Scientist: Which surface of phage lysozyme does this nanobody cover?

Colleague: The modelled site spans two helical stretches and nearby loops, mixing charged and aromatic side chains. Every structure and binding effect here is computed rather than measured.

Scientist: The target sequence is: MCATPEIWAAMKVCNGPRQDILISMAYQMGVKGLAKFANTLAFITAGNYTGAAAGMLTSTWAQQTPARAKRHAEVMRTGSFVAYQSVF

The starting nanobody is: EVQVVESGGGLVQPGGSLRLSCAASGFTLTDDENIMAWYRQAPGNQHERVAIISFRGSTDYRDSVKGRFTISRDNAKNTGYLQMNSLKSEDTAVYYCATIGPPSPDSDRLYVYWGQGTQVTVSS

Predicted complex (target, then binder):
Amino acid sequence: MCATPEIWAAMKVCNGPRQDILISMAYQMGVKGLAKFANTLAFITAGNYTGAAAGMLTSTWAQQTPARAKRHAEVMRTGSFVAYQSVF
Amino acid sequence: EVQVVESGGGLVQPGGSLRLSCAASGFTLTDDENIMAWYRQAPGNQHERVAIISFRGSTDYRDSVKGRFTISRDNAKNTGYLQMNSLKSEDTAVYYCATIGPPSPDSDRLYVYWGQGTQVTVSS
């Protein structure tokens, strides 16, 4: 699966948990679908993870799978899996 | 039916090591959101997260165990592991494995499946 330059740029600045979230989104919506998150990817590349998380939640994807999107956005915001602690 | 079973607990001296195993069955651990985690609870305390590992191997540790404990997973065996080195008396607790995932492939919700617990006692 080939990633776009924008996805690669975002991946390069992400730690492990944030990379997992981008890969999970690509698994769900495809690389082309993830590439449409241009503003989110730009926020990530700039190190603005709070802005990226907010942008993820305003998407059609977030309206279609809101619980998954909330979990993914919190991992993006924090850089950790502590968001999943509330599921336990 | 989904089952989660811990093993590997026991009594060890301070400075010793134990390896806990968490065998999961009844669902596939190949979903991108499958998380395996170890929690522990000592008498009189709330349970606390020890370590989490994502499907792809990204980890997060409680600060008090960093450098001493290593979480890992073998996705082909649906099994998680917690290697505990340099054990201290404050590590004494019942250790619980938990795994999370959707109850079906189409579910937006996650369910948590807990094991029964395995006792770890660190005592001289």

Numbering runs sequentially along each chain, with no antibody scheme, and each mutant is compared with the parent, the best design so far. What happens to binding in the R56N mutant?

Colleague: Predicted binding goes down. Neither parent nor mutant docks reliably, so explanations must borrow from related designs that do. In those, the binder's Arg56, in CDR2, forms a salt bridge with target Asp20 and a hydrogen bond with Gln19. Asparagine presumably lacks the charge and reach for that job.

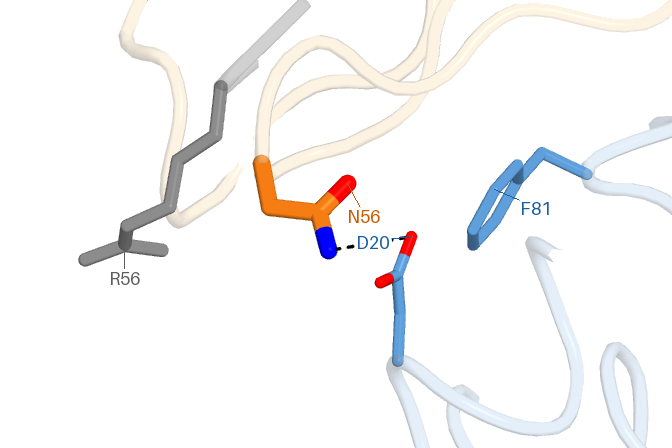
R56N near target Asp20 and Phe81, with the old side chain gray, the new one orange and target residues blue. These views use one predicted model apiece and draw its polar contacts as dashes; the text counts only contacts that most of the models share.

Scientist: Does E33Q, in CDR1, cost us anything in binding?

Colleague: Yes, a loss is predicted, and the pose stays uncertain. When the binder is well placed, its Glu33 pairs with target Arg68 and Arg71. Glutamine has a similar shape but no charge, which suggests the charge matters.

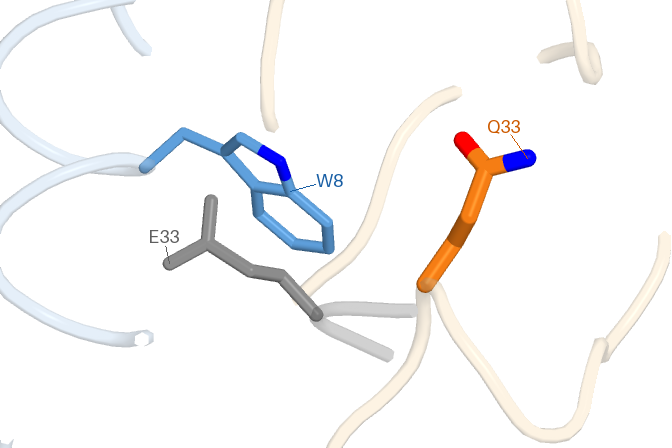
E33Q shown with target Trp8.

Scientist: How does P102L alter recognition of the target?

Colleague: Predicted recognition is about the same, so the parent stays. The new CDR3 leucine only grazes target Arg68, and the parent offers no dependable pose for comparison. A hydrophobic side chain probably earns little with so little to rest against.

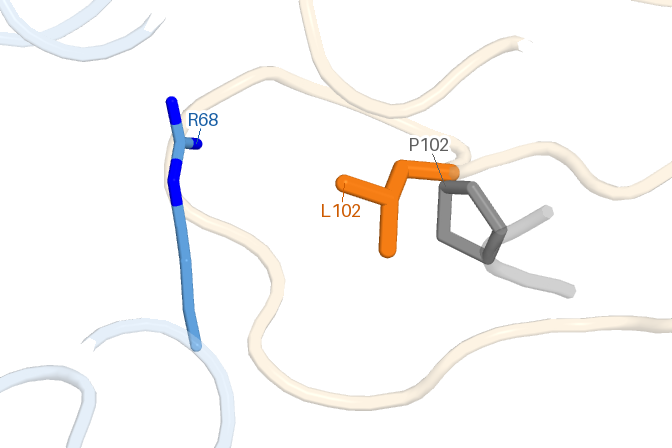
P102L beside target Arg68.

Scientist: Is S58P beneficial, detrimental or neutral?

Colleague: Detrimental, by prediction, with no settled pose. In well-docked relatives, Ser58 in CDR2 hydrogen-bonds to target Asp20 and the Gly16 backbone. Proline has no hydroxyl and restricts the backbone, and either could hurt.

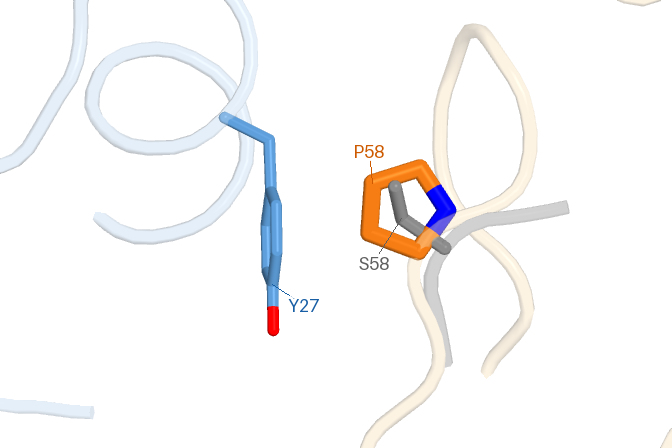
S58P shown with target Tyr27.

Scientist: What does S54Y do to the strength of the complex?

Colleague: It is expected to weaken it. This mutant's placement is unclear, but in reliable models Ser54, also in CDR2, hydrogen-bonds to target Asp20 and lies against Phe81. A tyrosine ring may be too bulky for that space.

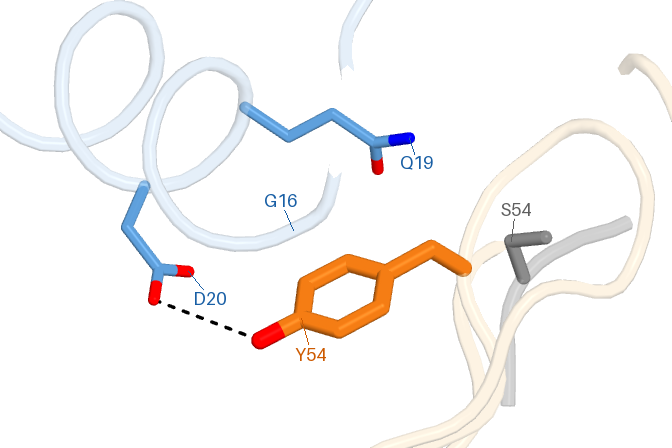
S54Y near target Gly16, Gln19 and Asp20.

Scientist: What happens to binding with S58R and V112F together?

Colleague: It is predicted to fall. Arginine replaces a small CDR2 hydroxyl with a long, charged chain, while phenylalanine enlarges a hydrophobic CDR3 position. Either might crowd the interface, but there is no trustworthy pose, and their effects cannot be separated.

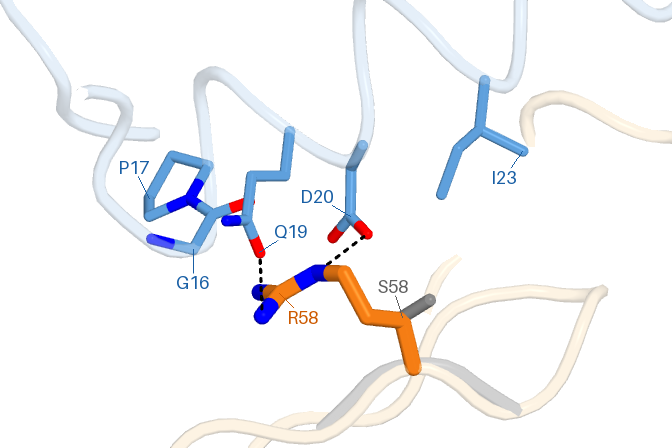
S58R near target Gly16, Pro17 and Asp20.

Scientist: Does S54F with D60Y cost us anything?

Colleague: Yes, computed binding suffers. Two small, polar CDR2 residues become aromatic, and docking remains unresolved. That fits the idea of limited room at binder position 54, although losing Asp60 could matter as much.

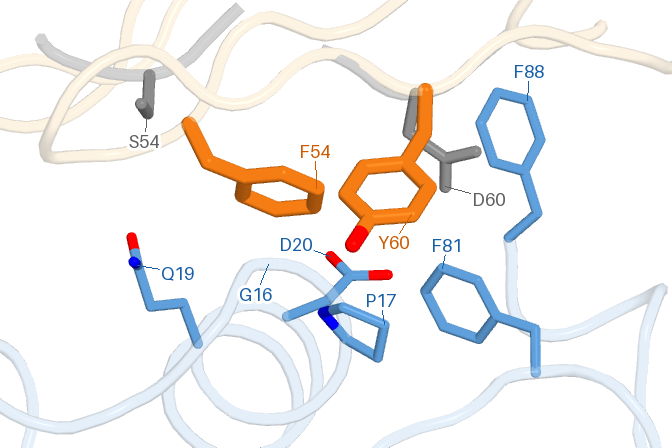
S54F and D60Y with target residues including Asp20, Phe81 and Phe88.

Scientist: How does E33Y change recognition?

Colleague: Modelled recognition worsens, and neither version has contacts firm enough to compare. Like glutamine, tyrosine can hydrogen-bond but cannot offer the target's arginines a negative charge. Its ring apparently does not compensate.

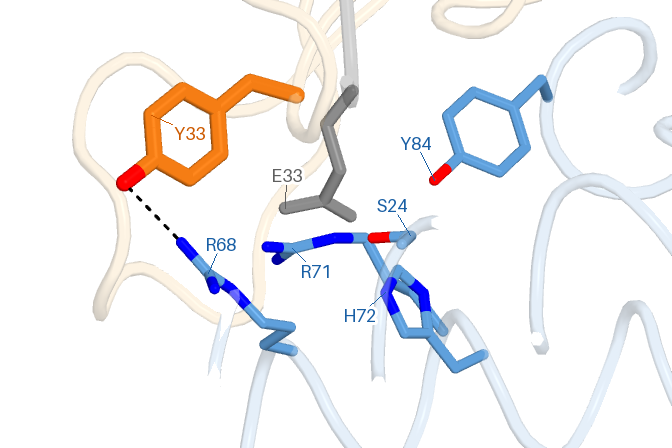
E33Y among target Arg68, Arg71, His72 and Tyr84.

Scientist: Which label suits S54L: beneficial, detrimental or neutral?

Colleague: The prediction is detrimental, again without a clear pose. Leucine is not aromatic, so the trouble goes beyond rings. Extra bulk, or the loss of a short hydroxyl beside target Asp20, would fit all the replacements so far.

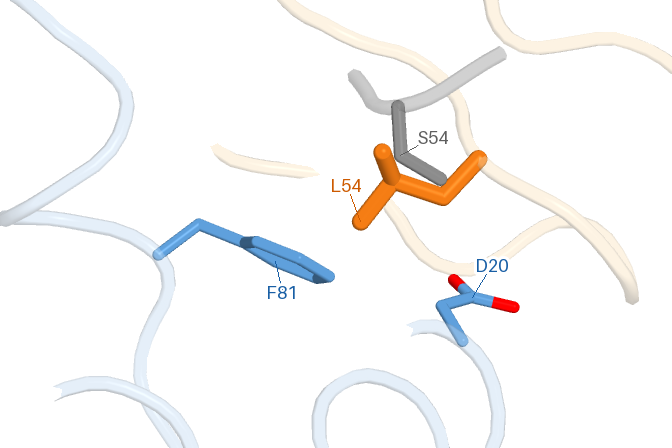
S54L beside target Asp20 and Phe81.

Scientist: What do D32T and S54V do to the strength of the complex?

Colleague: Together they are predicted to weaken it, and placement stays doubtful. In securely docked designs, Asp32 in CDR1 forms a salt bridge with target Arg68. Threonine cannot, and valine lacks serine's hydroxyl, so either mutation could be responsible.

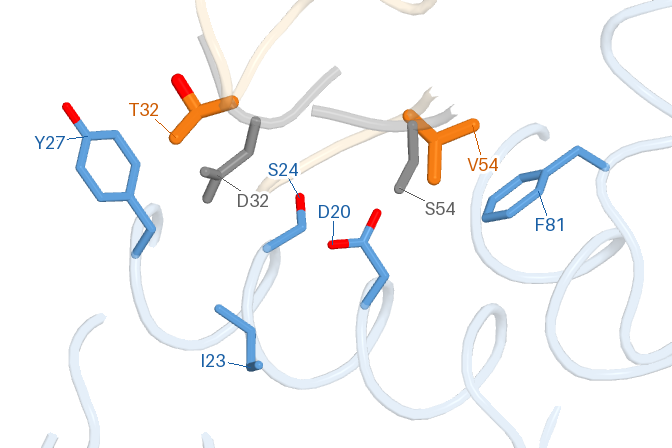
D32T and S54V near target Asp20, Ser24, Tyr27 and Phe81.

Scientist: What happens to binding with S54D plus L110D?

Colleague: Expected binding drops, with no reliable contacts to show why. Aspartate at binder position 54 might repel target Asp20, while aspartate at 110 removes a hydrophobic surface from CDR3.

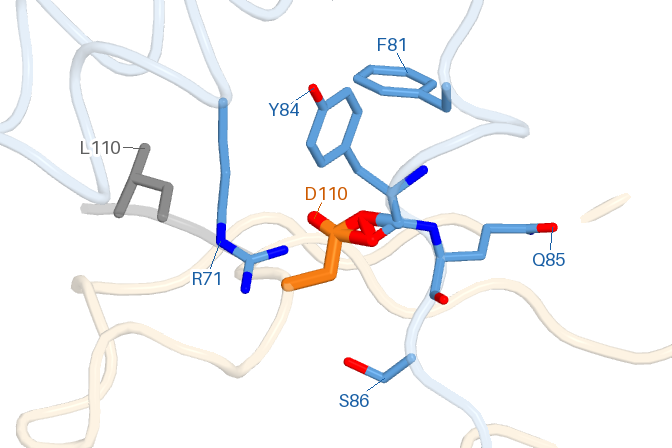
L110D with target residues including Arg71, Phe81 and Tyr84.

Scientist: Is there a cost to E33S with I100V?

Colleague: Yes, the models predict weaker binding, so the starting design remains the parent. The binder again loses Glu33's charge, and its CDR3 isoleucine is shortened by a carbon. The charge is a plausible cause, but the pose is uncertain and the valine may contribute.

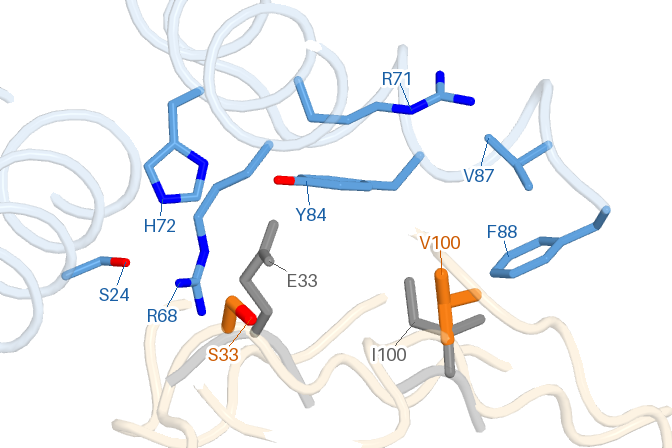
E33S and I100V near target Arg68, Arg71, Tyr84 and Val87.

Scientist: How does D106G alter recognition?

Colleague: Predicted recognition improves greatly, and this mutant becomes the parent. The binder now docks convincingly, with Gly106 in CDR3 just brushing target Gln28, Thr65 and Arg68. Such light contacts hardly explain the gain. My inference is that removing the side chain relieves crowding or lets the loop bend into place.

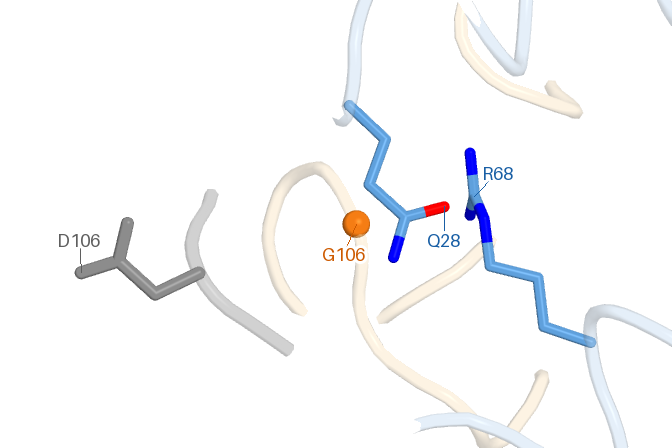
D106G beside target Gln28 and Arg68.

Scientist: Would you call S58T with D60G beneficial, detrimental or neutral?

Colleague: Strongly detrimental in the predictions. The parent's Ser58 hydrogen-bonds to target Asp20 and the Gly16 backbone while nestling against Gly16, Pro17 and Phe81. Its Asp60 only skims target Ser80 and Phe81. The mutant loses its defined pose. Threonine's extra methyl may not fit, or glycine may loosen CDR2.

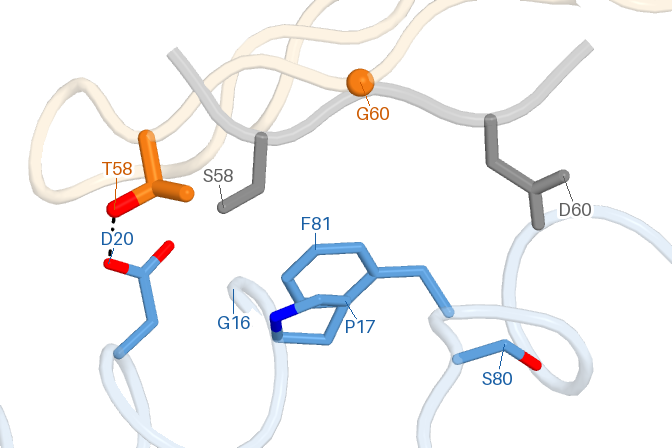
S58T and D60G near target Gly16, Pro17, Asp20, Ser80 and Phe81.

Scientist: What do I52Y and L110Y do to the complex?

Colleague: They are predicted to weaken it sharply. In the parent, Ile52 in CDR2 rests on target Phe81, and Leu110 in CDR3 lies against target Arg71 and Tyr84. With both tyrosines, no dependable pose survives. The larger, more polar rings may disrupt snug packing, though neither can be blamed alone.

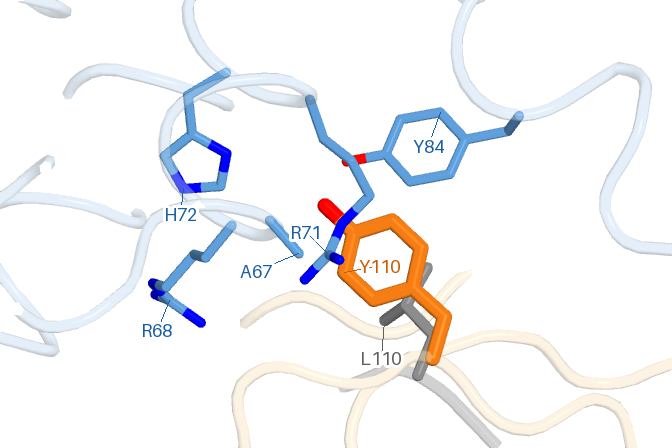
L110Y near target Arg68, Arg71, His72 and Tyr84.

Scientist: What happens to binding in the I35L mutant?

Colleague: Predicted binding goes up, and Leu35 joins Gly106 in the parent. Ile35 in CDR1 contacts target Tyr84, whereas leucine reaches both Tyr84 and Phe81. The two side chains are the same size, so moving the branch point seems to fit this aromatic patch better.

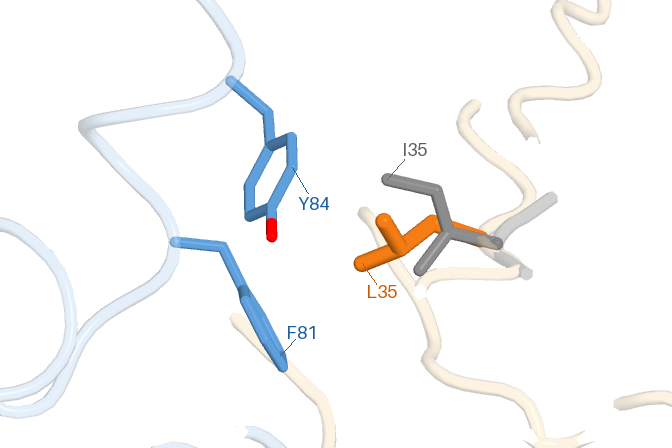
I35L against target Phe81 and Tyr84.

Scientist: Do T30S and D31P cost us anything?

Colleague: No, computed binding improves, and both CDR1 mutations are carried forward. Ser30 gives up threonine's faint touch on target Tyr27, while Pro31 leans on that ring as aspartate does. Elsewhere, binder His47 gains contact with target Phe88 and binder Ile100 with target Val87, while binder Val112 loses its contact with Phe88. Proline may steady the loop and suit an aromatic neighbour, but the credit belongs to the pair.

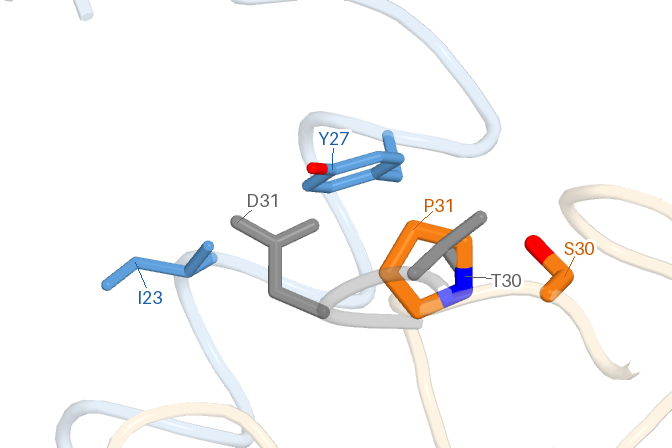
T30S and D31P near target Ile23 and Tyr27.

Scientist: How does G106N affect recognition?

Colleague: Predicted recognition becomes far worse, so glycine stays. In this parent, the Gly106 backbone hydrogen-bonds to target Gln28. Asparagine loses that bond and merely grazes target Gln28 and Thr65. Since neutral asparagine and charged aspartate both fare poorly, the position probably needs glycine's small size or backbone freedom.

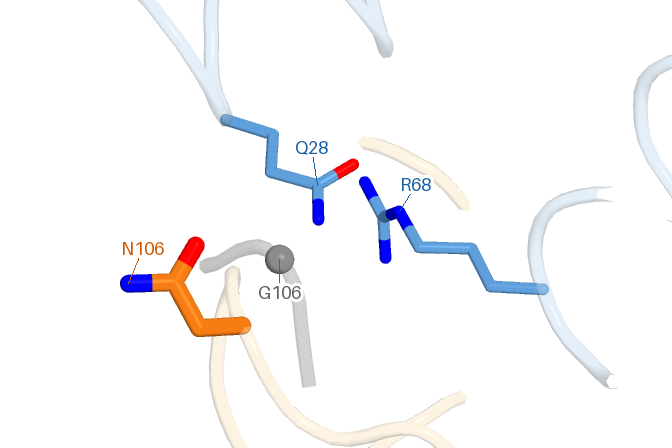
G106N beside target Gln28 and Arg68.

Scientist: Which design ranks highest overall?

Colleague: The one carrying T30S, D31P, I35L and D106G. It has a confidently modelled interface and is predicted to bind far better than the start.

Its sequence is: EVQVVESGGGLVQPGGSLRLSCAASGFTLSPDENLMAWYRQAPGNQHERVAIISFRGSTDYRDSVKGRFTISRDNAKNTGYLQMNSLKSEDTAVYYCATIGPPSPGSDRLYVYWGQGTQVTVSS

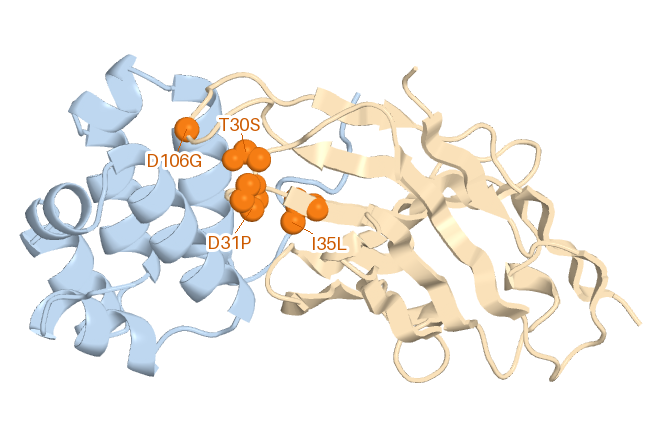
The whole final complex, with the target pale blue, the binder pale orange and side chains that differ from the start as orange spheres.

Scientist: So what does this target want from a binder?

Colleague: The predictions favor moderately sized hydrophobic side chains over the target's Phe81, Tyr84 and Val87, supplied by binder Leu35, Ile52, Ile100, Leu110 and Val112. The framework helps too: binder His47 and Trp114 cover target Phe88, while binder Tyr39 and Arg49 hydrogen-bond to the target backbone.

Around that patch, they favor complementary charges. Binder Asp32 and Glu33 meet target Arg68, Glu33 also reaches target Arg71, and binder Arg56 meets target Asp20. Small serines at binder positions 54 and 58 hydrogen-bond to the same aspartate. Binder Pro31, alongside Ser30, sits well on target Tyr27, and glycine at binder position 106 brings the backbone up to target Gln28.

They argue against adding a side chain at binder position 106, removing the charge at 33 or 56, or enlarging the serines at 54 and 58. Extra aromatic rings also call for caution: although the target surface is rich in them, every mutant that adds one to the binder is predicted to bind worse.